Researcher: The target is the DUF7344 domain-containing protein from Haloarculaceae, and the binder is an 86-residue minibinder.

Target sequence: MTQIHSDTDGTLVGAVELTDSDRHRLLTDERRRIALDVLSDRPGPVHLDELATEVATRESDTAMADPSAVERAAIALHHNHLPRLAASDIVEYDPETRQVH

Starting binder sequence: SKEAEELAENIVGYLDRPPEVAEDFYERVYDLKKRNPEALKLVKEELEKEIGSLSEEEIRERLRKNGYPEYVIKDFMELVKEIFSL

Predicted complex (target, then binder):
């Protein structure tokens, strides 16, 4: 096992025996962490477009991210990050309405 | 190329890893499609080596077993089919 965060739990890959260290990697991804921070600052559900705009803006460290950065963030959130967070019951994501709770 | 191999490995990774730990690939694939669509043929070649012998049903079942929600499985299969049609 080429484990990076082994000071918690080590896990052998091969089946669905992934552990707390795998969940730790889920939460250490910078974009996922920014998305969670944005969501935690909002009192209600957030539409994917708003979330992507805020994520891209914070990643660029500017007042406004360019449109292509927002589009790329939206793609990654919709297809990768939000499904990962939803699978862990950290957020709720409705892909039809594109609302995140 | 190394990029195509990495992308193919990340795509195949959905079959081996649950959503919590699988590596991102969608942003990179869509970005590559915009800038250099011919490079996707290299991703196709690498994917064929890894999963070209699997049926769609087998791929869907592996994703389902790994815990991916149905809309993710649908989007995954649409992307894989698009790549294989190149």
């Amino acid at each position: 096992m080429t484990q990076i965060h082994s000071d918690t739990d080590g896990t052998l890959v091969g089946a669905v025996e992934l552990t707390d260290s795998d969940r730790h990697r889920l939460l250490t991804d910078e974009r996922r962490r920014i998305a969670l921070d944005v969501l935690s600052d909002r009192p209600g559900p957030v539409h994917l477009d708003e979330l992507a705009t805020e994520v891209a803006t914070r990643e660029s460290d500017t007042a406004m991210a360019d449109p292509s950065a927002v589009e790329r963030a939206a793609i990654a959130l919709h297809h990768n990050h939000l499904p990962r967070l939803a699978a862990s019951d950290i957020v709720e994501y409705d892909p039809e309405t594109r609302q995140v709770h | 190329s190394k990029e195509a191999e990495e992308l193919a490995e990340n795509i195949v990774g959905y079959l081996d890893r649950p959503p919590e730990v699988a590596e991102d690939f969608y942003e990179r694939v869509y970005d590559l499609k915009k800038r250099n669509p011919e490079a996707l043929k290299l991703v196709k070649e690498e994917l064929e080596k890894e999963i070209g012998s699997l049926s769609e049903e087998e791929i869907r079942e592996r994703l389902r077993k790994n815990g991916y929600p149905e809309y993710v499985i649908k989007d995954f299969m649409e992307l894989v089919k698009e790549i294989f049609s190149l």

Modeller: Every structure here is computed, not measured, and whether a variant binds better or worse is likewise read from a structure prediction model's score for the interface.

Researcher: The first variant carries two mutations, Tyr26Phe and Lys34Gln, both in the binder's helix 2. How does it compare with the starting design?

Modeller: It is far superior by the score, so it becomes the working design. The starting design has no reliable predicted placement on the target, so there are no old contacts to compare. In the variant, Phe26 lies against the target's His79, while Gln34 has no lasting contact with the target. An aromatic ring beside a histidine is a plausible source of the gain, but the two mutations come together and this variant cannot divide the credit.

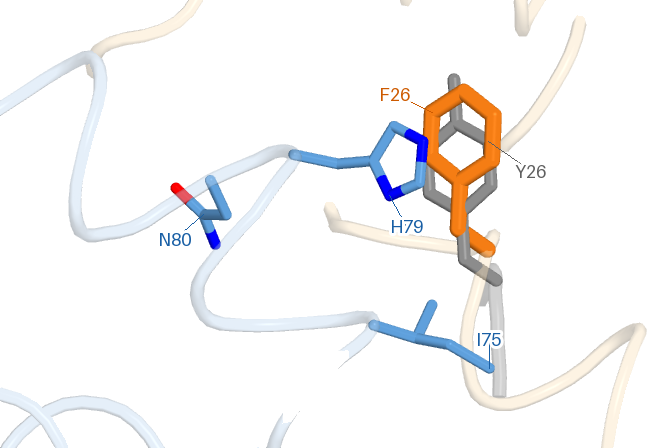
Close-up of Tyr26Phe, with the old side chain in gray, the new one in orange and the target's Ile75, His79 and Asn80 in blue. Dashes in these pictures mark polar contacts in a single prediction; the text counts only contacts that most of the models share.

Researcher: Next, Val21Lys in a loop and Glu27Tyr in helix 2, made together on the working design. What do they do?

Modeller: The predicted effect is negative, and the working design stays as it is. Before the change, binder Glu27 forms a salt bridge with the target's Arg31 and also rests on Arg72. Tyr27 still touches Arg72 and adds Ile75, but it has no negative charge to offer Arg31, which may be part of the cost. Val21 has only a slight contact with the target's Arg84, and Lys21 has none that lasts. The whole binder also shifts, and binder Tyr30 loses its contacts with the target's Glu71 and Arg72. The share of each mutation remains unknown.

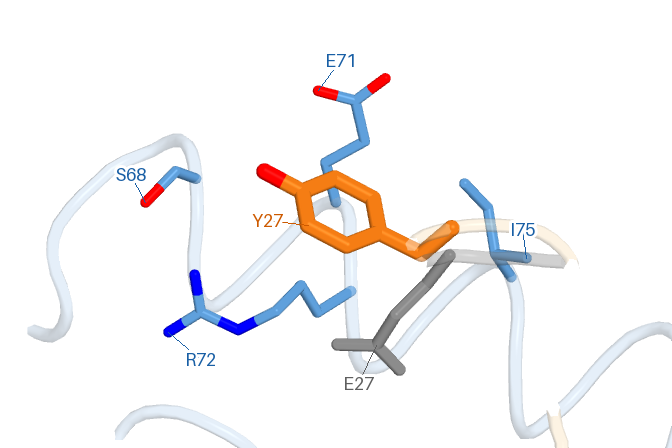
Close-up of Glu27Tyr near the target's Ser68, Glu71, Arg72 and Ile75, with the old binder laid onto the new pose.

Researcher: Now a single mutation in helix 5, Val72Thr. The two side chains are similar in size. Does the working design tolerate it?

Modeller: No, it is predicted to impair binding by a large margin, so Val72 stays. In the working design Val72 makes only light contact with the target's His79 and Pro83. With Thr72 the model no longer finds a dependable placement for the binder. Threonine brings a polar hydroxyl where valine is purely nonpolar, which may suit this spot less well. Even so, contacts this light do not explain so large a drop.

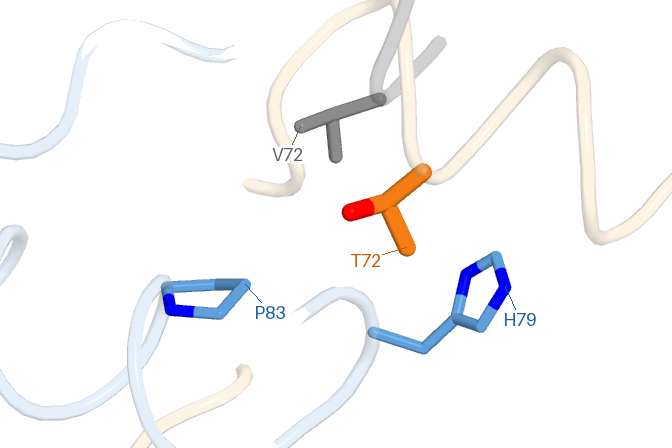
Close-up of Val72Thr, with the target's His79 and Pro83.

Researcher: The neighbouring residue in helix 5 is Tyr71. What happens with Tyr71Arg?

Modeller: This variant scores far below the working design, which is kept. The side chain of Tyr71 hydrogen-bonds to the backbone of the target's His78 and lies against His78 and Pro95. With Arg71, no trustworthy pose remains in which to look for replacement contacts. The likely reason is that a flexible, charged chain is a poor substitute for an aromatic ring that also carries a hydroxyl.

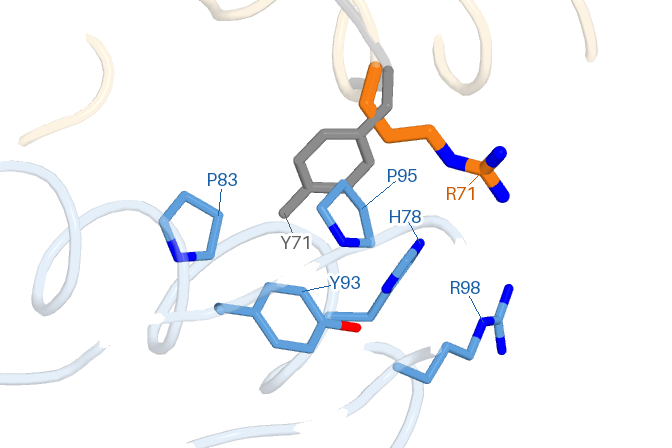
Close-up of Tyr71Arg, with the variant laid onto the earlier design's pose and the target's His78, Pro83, Tyr93, Pro95 and Arg98 drawn.

Researcher: Back to the other end of the interface: Glu23Val in a loop, together with Tyr30Lys in helix 2?

Modeller: The pair is predicted to be strongly deleterious, and neither mutation is carried forward. Tyr30 sits against the target's Glu71, Arg72 and Ile75, whereas Glu23 only grazes Arg25. The variant has no reliable pose, so the new contacts cannot be read. Lysine gives up the aromatic surface of Tyr30 and puts a positive charge near Arg72, which could well hurt. That makes position 30 the likelier culprit, though the pairing leaves it unproven.

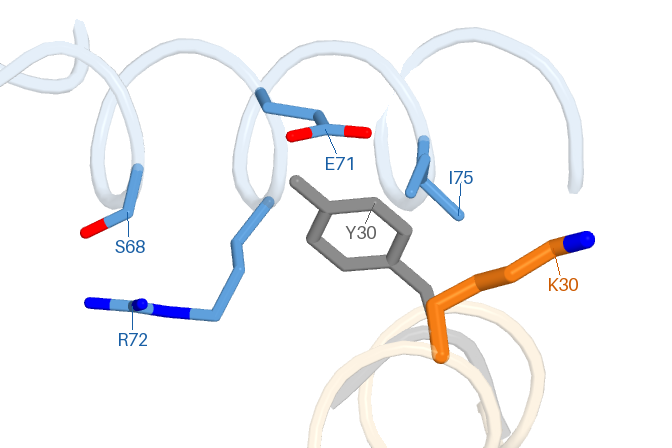
Close-up of Tyr30Lys, with the target's Ser68, Glu71, Arg72 and Ile75.

Researcher: Glu27 comes up again, this time alone, as Glu27Arg. How does a reversal of charge fare?

Modeller: It is inferior by the score, a plain loss but not one of the largest, and Glu27 remains. The salt bridge with the target's Arg31 is gone, and Arg27 now places a like charge close to it. The new side chain still lies along the target's Arg72 and reaches Ala76 as well. Repulsion between positive charges is the simplest explanation: the contact area survives, but the charge is wrong for this patch.

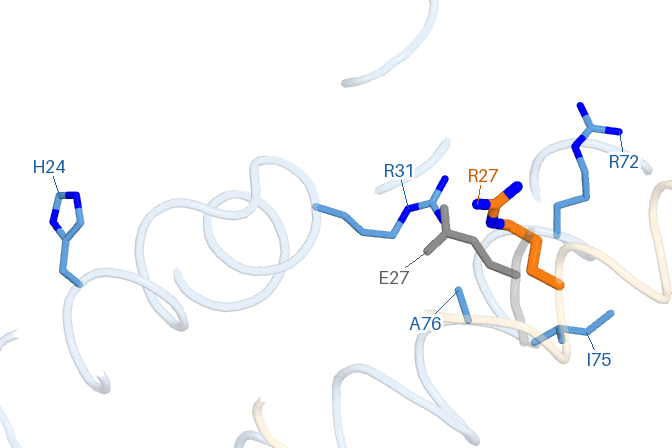
Close-up of Glu27Arg, with the target's His24, Arg31, Arg72, Ile75 and Ala76.

Researcher: What about Glu6Leu in helix 1 combined with Tyr30Ser in helix 2?

Modeller: The predicted effect is negative and large, so the working design is unchanged. Position 6 has no lasting contact with the target either before or after. At position 30, the tyrosine's contacts with Glu71, Arg72 and Ile75 shrink to a faint touch on Ile75, and the binder's pose shifts. Serine is probably too small to fill the space that the ring occupied. Glu6Leu could still contribute in a way the contacts do not show.

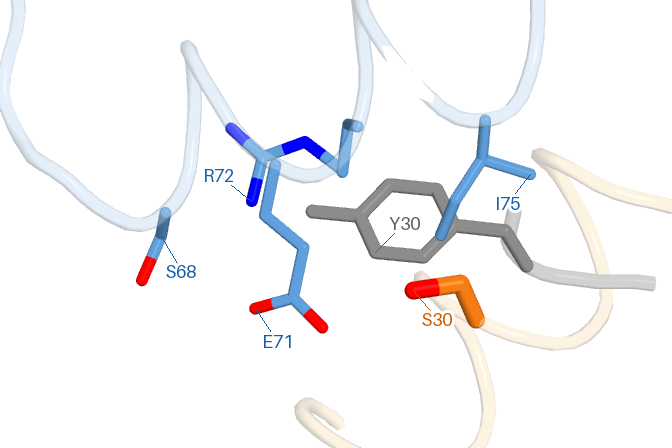
Close-up of Tyr30Ser, with the target's Ser68, Glu71, Arg72 and Ile75.

Researcher: Then Glu20Gln in a loop, with Tyr71Leu in helix 5?

Modeller: This variant is far inferior by the score and is set aside. Tyr71 has the hydrogen bond to the backbone of the target's His78 and the contacts with His78 and Pro95. Leucine is nonpolar but has neither ring nor hydroxyl, so it cannot make that hydrogen bond, a reasonable suspect for the loss. Residue 20 hydrogen-bonds to the target's Arg84 through its own backbone, which a side-chain change need not remove. With no dependable pose for the variant, the two effects cannot be separated.

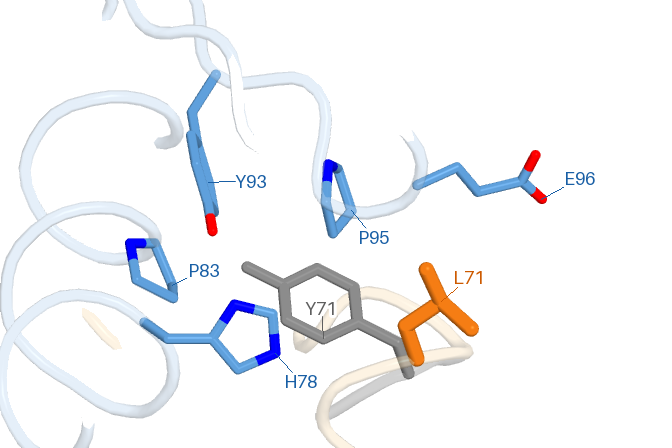
Close-up of Tyr71Leu, with the target's His78, Pro83, Tyr93, Pro95 and Glu96.

Researcher: Position 26 again, now as Phe26Lys, accompanied by Glu50Asn in helix 3. What is the result?

Modeller: It is predicted to impair binding severely, so Phe26 and Glu50 both stay. Phe26 lies against the target's His79, while Glu50 has no steady contact to lose. The model gives no reliable placement for the variant. Exchanging an aromatic ring for a charged, flexible chain beside His79 is the more obvious problem, but Glu50Asn has not been tested apart from it.

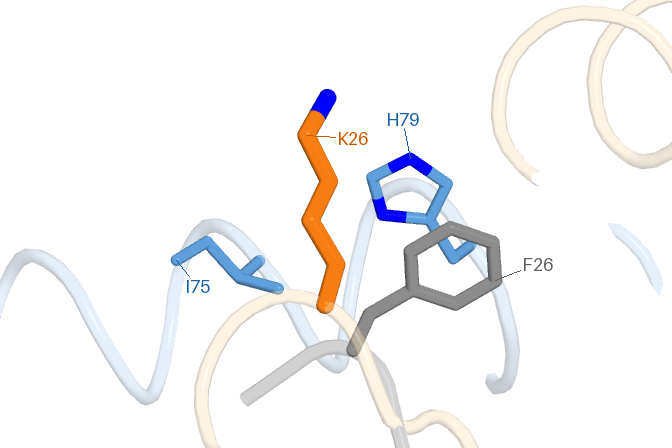
Close-up of Phe26Lys, with the variant laid onto the earlier design's pose and the target's Ile75 and His79 drawn.

Researcher: Two acidic residues are replaced next: Glu27Ile in helix 2 and Asp75Leu in helix 5. Do nonpolar side chains work there?

Modeller: Not together; the variant scores far below the working design, which is retained. Glu27 brings its salt bridge with the target's Arg31 and its contact with Arg72. Asp75 both touches the target's His79 and hydrogen-bonds to it. Isoleucine and leucine can do neither the ionic nor the hydrogen-bonding job, which probably matters. The predicted pose is no longer dependable, and the damage cannot be assigned to one position.

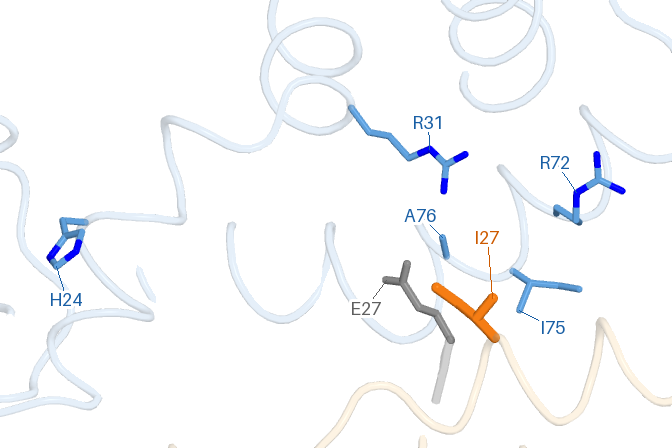
Close-up of Glu27Ile, with the target's His24, Arg31, Arg72, Ile75 and Ala76.

Researcher: The next pair is Asp24Pro in a loop and Tyr30Trp in helix 2. How does it do?

Modeller: It is superior by the score, a clear gain, and both mutations enter the working design. Asp24 rests on the target's Asn80; Pro24 keeps that contact and adds His24 of the target. Trp30 holds on to the tyrosine's contacts with Glu71, Arg72 and Ile75 and extends to Ser68. The larger aromatic surface at position 30 may help, as may the added contact at position 24, but the result belongs to the pair.

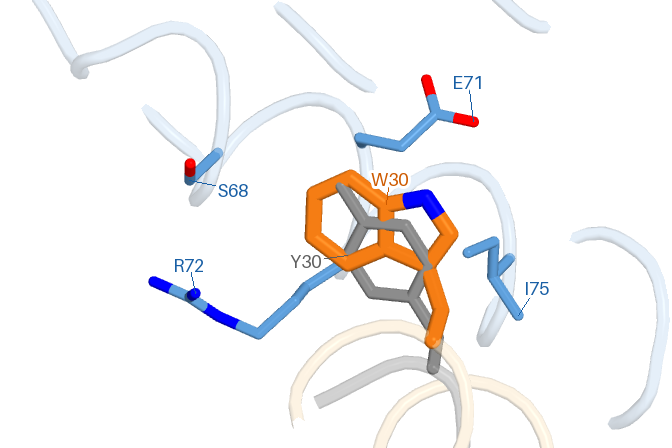
Close-up of Tyr30Trp, with the target's Ser68, Glu71, Arg72 and Ile75.

Researcher: With Trp30 now in place, Trp30Met is tried alone. Can a long, flexible nonpolar side chain do the same job?

Modeller: It cannot, according to the model: the mutation is predicted to be highly deleterious, and Trp30 stays. Of the contacts with Ser68, Glu71, Arg72 and Ile75, Met30 keeps only a slight one with Ile75. Binder Asp31 also loses its salt bridge with the target's Arg72. There are gains elsewhere: the side chain of Tyr14 hydrogen-bonds to Asn80 and to the backbone of His79, and the backbone of Ala22 hydrogen-bonds to Asn80. They do not make up for the loss. Methionine has no ring to spread over this patch, which fits the result. The test shows that Trp30 matters here, not that it beats Tyr30.

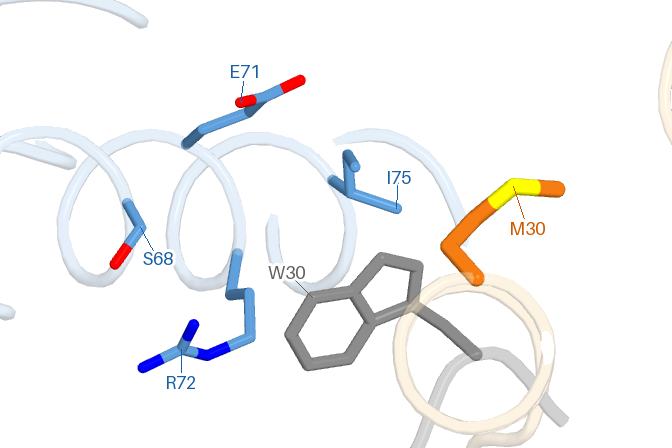
Close-up of Trp30Met, with the target's Ser68, Glu71, Arg72 and Ile75.

Researcher: Phe26Tyr puts the original residue back at position 26, with everything else in the working design kept. Does it matter?

Modeller: A great deal; the variant is far inferior by the score. Tyr26 still lies against the target's His79, so that contact alone does not account for the drop. Around it, binder Glu27 loses contact with Ile75 and Ala76, and Trp30 loses Ser68, while Val72 gains Pro83. The only chemical difference is a hydroxyl, so the added polar group may be poorly accommodated. Because this mutation stands alone, it shows that Phe26 is important in the present design, and it supports a role for Tyr26Phe in the very first gain.

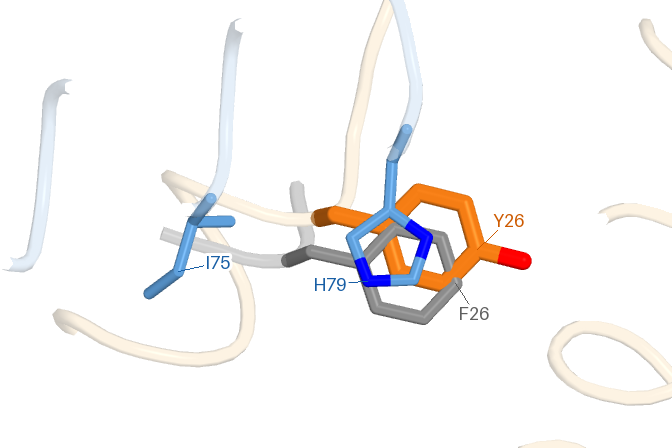
Close-up of Phe26Tyr, with the target's Ile75 and His79.

Researcher: Asp16Leu lies in helix 1. What does it change?

Modeller: It scores below the working design, a plain loss, so Asp16 is kept. Neither Asp16 nor Leu16 has a lasting contact with the target. The contacts therefore do not explain the result, and any cause would have to be indirect.

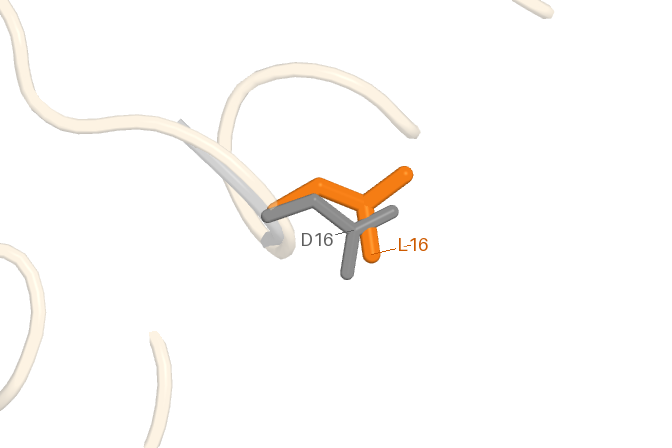
Close-up of Asp16Leu, with the old binder laid onto the new pose and no target residue close enough to be drawn.

Researcher: Now Glu20Ile in the loop, combined with Phe26Tyr. Does the pair behave differently from Phe26Tyr alone?

Modeller: It is also predicted to impair binding by a wide margin, and neither mutation is adopted. Here the model does not even give a reliable pose, so the fate of the backbone hydrogen bond from residue 20 to the target's Arg84 is unknown. Phe26Tyr is enough by itself for a large loss, so this pair says little about whether isoleucine at position 20 is harmful.

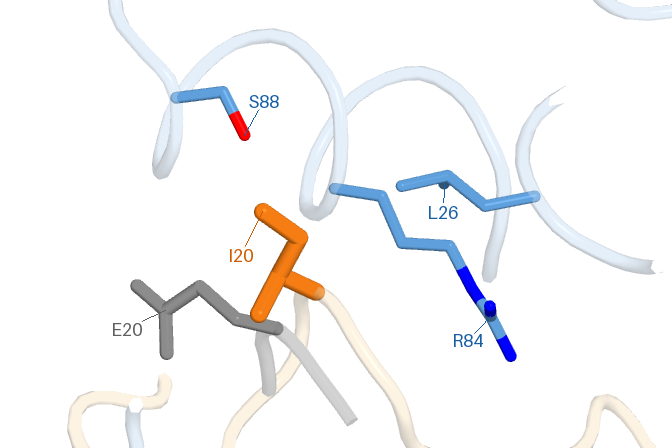
Close-up of Glu20Ile, with the target's Leu26, Arg84 and Ser88.

Researcher: Phe26Pro in helix 2 and Asp75Phe in helix 5 come next, as a pair. What is predicted?

Modeller: The predicted effect is strongly negative, and the working design stands. Both original residues meet the target's His79: Phe26 through its ring, Asp75 through contact and a hydrogen bond. Proline lacks the aromatic ring and tends to disrupt helices, while phenylalanine cannot supply the aspartate's hydrogen bond. Either could be responsible, and without a dependable pose they cannot be told apart.

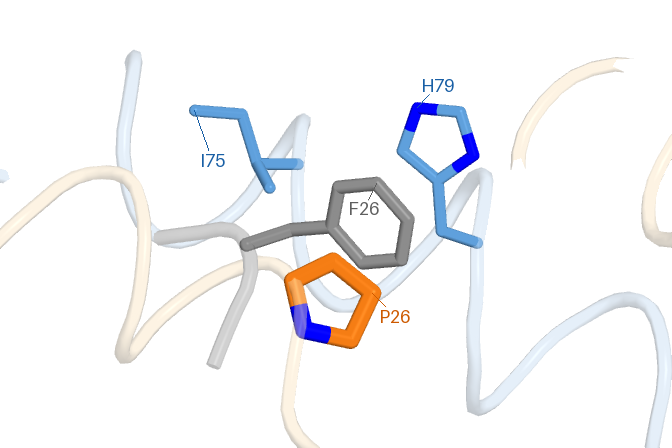
Close-up of Phe26Pro, with the target's Ile75 and His79.

Researcher: Phe26Leu is a gentler test, since leucine is also nonpolar. Is that enough?

Modeller: It is not; alone, this mutation is predicted to be severely deleterious, and Phe26 remains. The phenylalanine's contact with the target's His79 has no readable replacement, because the variant lacks a reliable pose. Leucine keeps the nonpolar character but not the flat ring, so aromaticity probably matters here as well as the absence of a polar group.

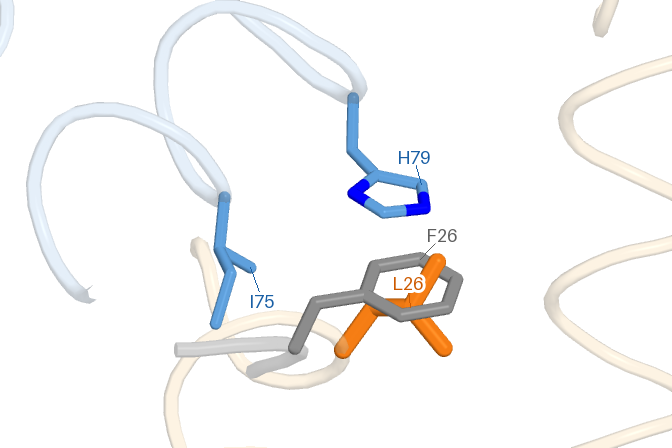
Close-up of Phe26Leu, with the variant laid onto the earlier design's pose and the target's Ile75 and His79 drawn.

Researcher: And Asp75Val, also a single mutation, in helix 5?

Modeller: This one is far inferior by the score, so Asp75 is kept. Asp75 hydrogen-bonds to the target's His79 and rests against it. Valine cannot form that side-chain hydrogen bond and carries no charge, the likeliest reason for the loss. Again the model settles on no dependable placement. Since nothing else is changed, the result points to Asp75 itself.

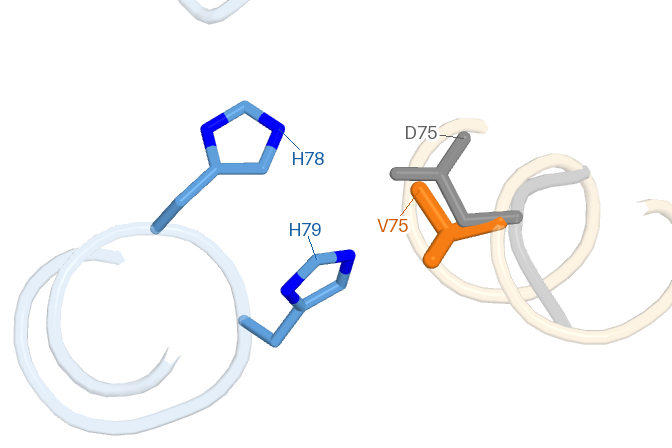
Close-up of Asp75Val, with the variant laid onto the earlier design's pose and the target's His78 and His79 drawn.

Researcher: The next variant is Pro19Met, in the loop before helix 2. What happens there?

Modeller: It is predicted to improve binding, a clear step up, and Met19 joins the working design. Pro19 hydrogen-bonds through its backbone to the target's Arg84. Met19 keeps that bond and adds side-chain contact with Pro83 and Arg84. Binder Pro69 also comes to rest on the target's Pro83. A longer, flexible nonpolar side chain probably covers more of this surface.

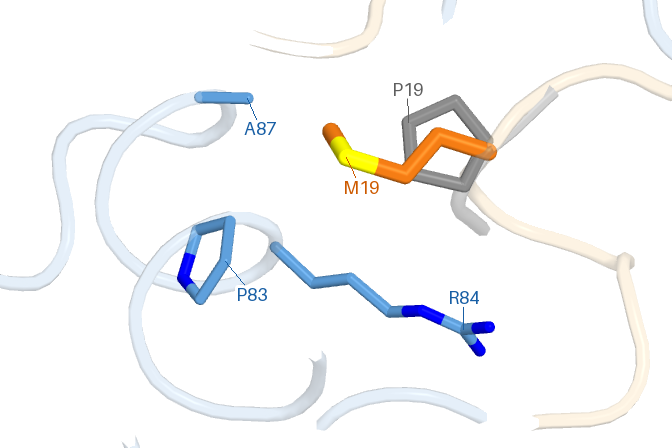
Close-up of Pro19Met, with the old binder laid onto the new pose and the target's Pro83, Arg84 and Ala87 drawn.

Researcher: That is the last variant. Which design is best overall?

Modeller: The one with Pro19Met, which also carries Asp24Pro, Tyr26Phe, Tyr30Trp and Lys34Gln. It scores far above the starting design and has a confident predicted interface.

Final binder sequence: SKEAEELAENIVGYLDRPMEVAEPFFERVWDLKQRNPEALKLVKEELEKEIGSLSEEEIRERLRKNGYPEYVIKDFMELVKEIFSL

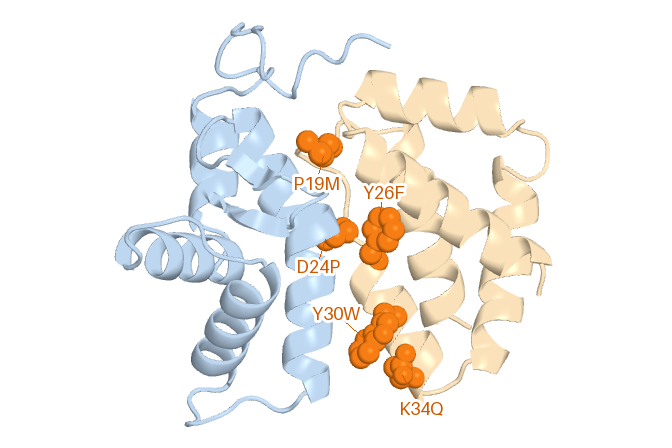
The whole final complex, with the target in pale blue, the binder in pale orange and the side chains that differ from the start as orange spheres.

Researcher: What, then, does this target want from a binder?

Modeller: The predictions favor an aromatic and acidic face on helices 2 and 5, flanked by a loop that fits closely. At position 26, beside the target's His79, they favor phenylalanine: tyrosine and leucine each fail alone, and lysine and proline fail in pairs. Position 30 calls for a broad aromatic side chain over Ser68, Glu71, Arg72 and Ile75. Methionine fails there alone, and lysine and serine fail in company; tryptophan's edge over tyrosine is unproven, since it arrives with Asp24Pro.

Position 27 suits glutamate, facing Arg31. Arginine is worse alone, and the variants with tyrosine or isoleucine, each paired with another mutation, also lose. Asp75 is favored for its hydrogen bond to His79, with the loss on Asp75Val the clearest evidence. Tyr71 is favored for its ring and its hydrogen bond to the backbone of His78; arginine fails alone and leucine fails in a pair. Val72 is best left nonpolar, though its light contacts do not explain why threonine costs so much.

In the loop, methionine at position 19 is favored for reaching Pro83 and Arg84 while its backbone still bonds to Arg84. Proline at 24 is compatible with a better design, but its own share is unknown, as is the effect of changing Glu20. What to avoid is positive charge facing Arg31, small or flexible replacements for the ring at position 30, and nonpolar replacements for Asp75. Asp16Leu adds a caution: a residue that never touches the target can still matter to the prediction.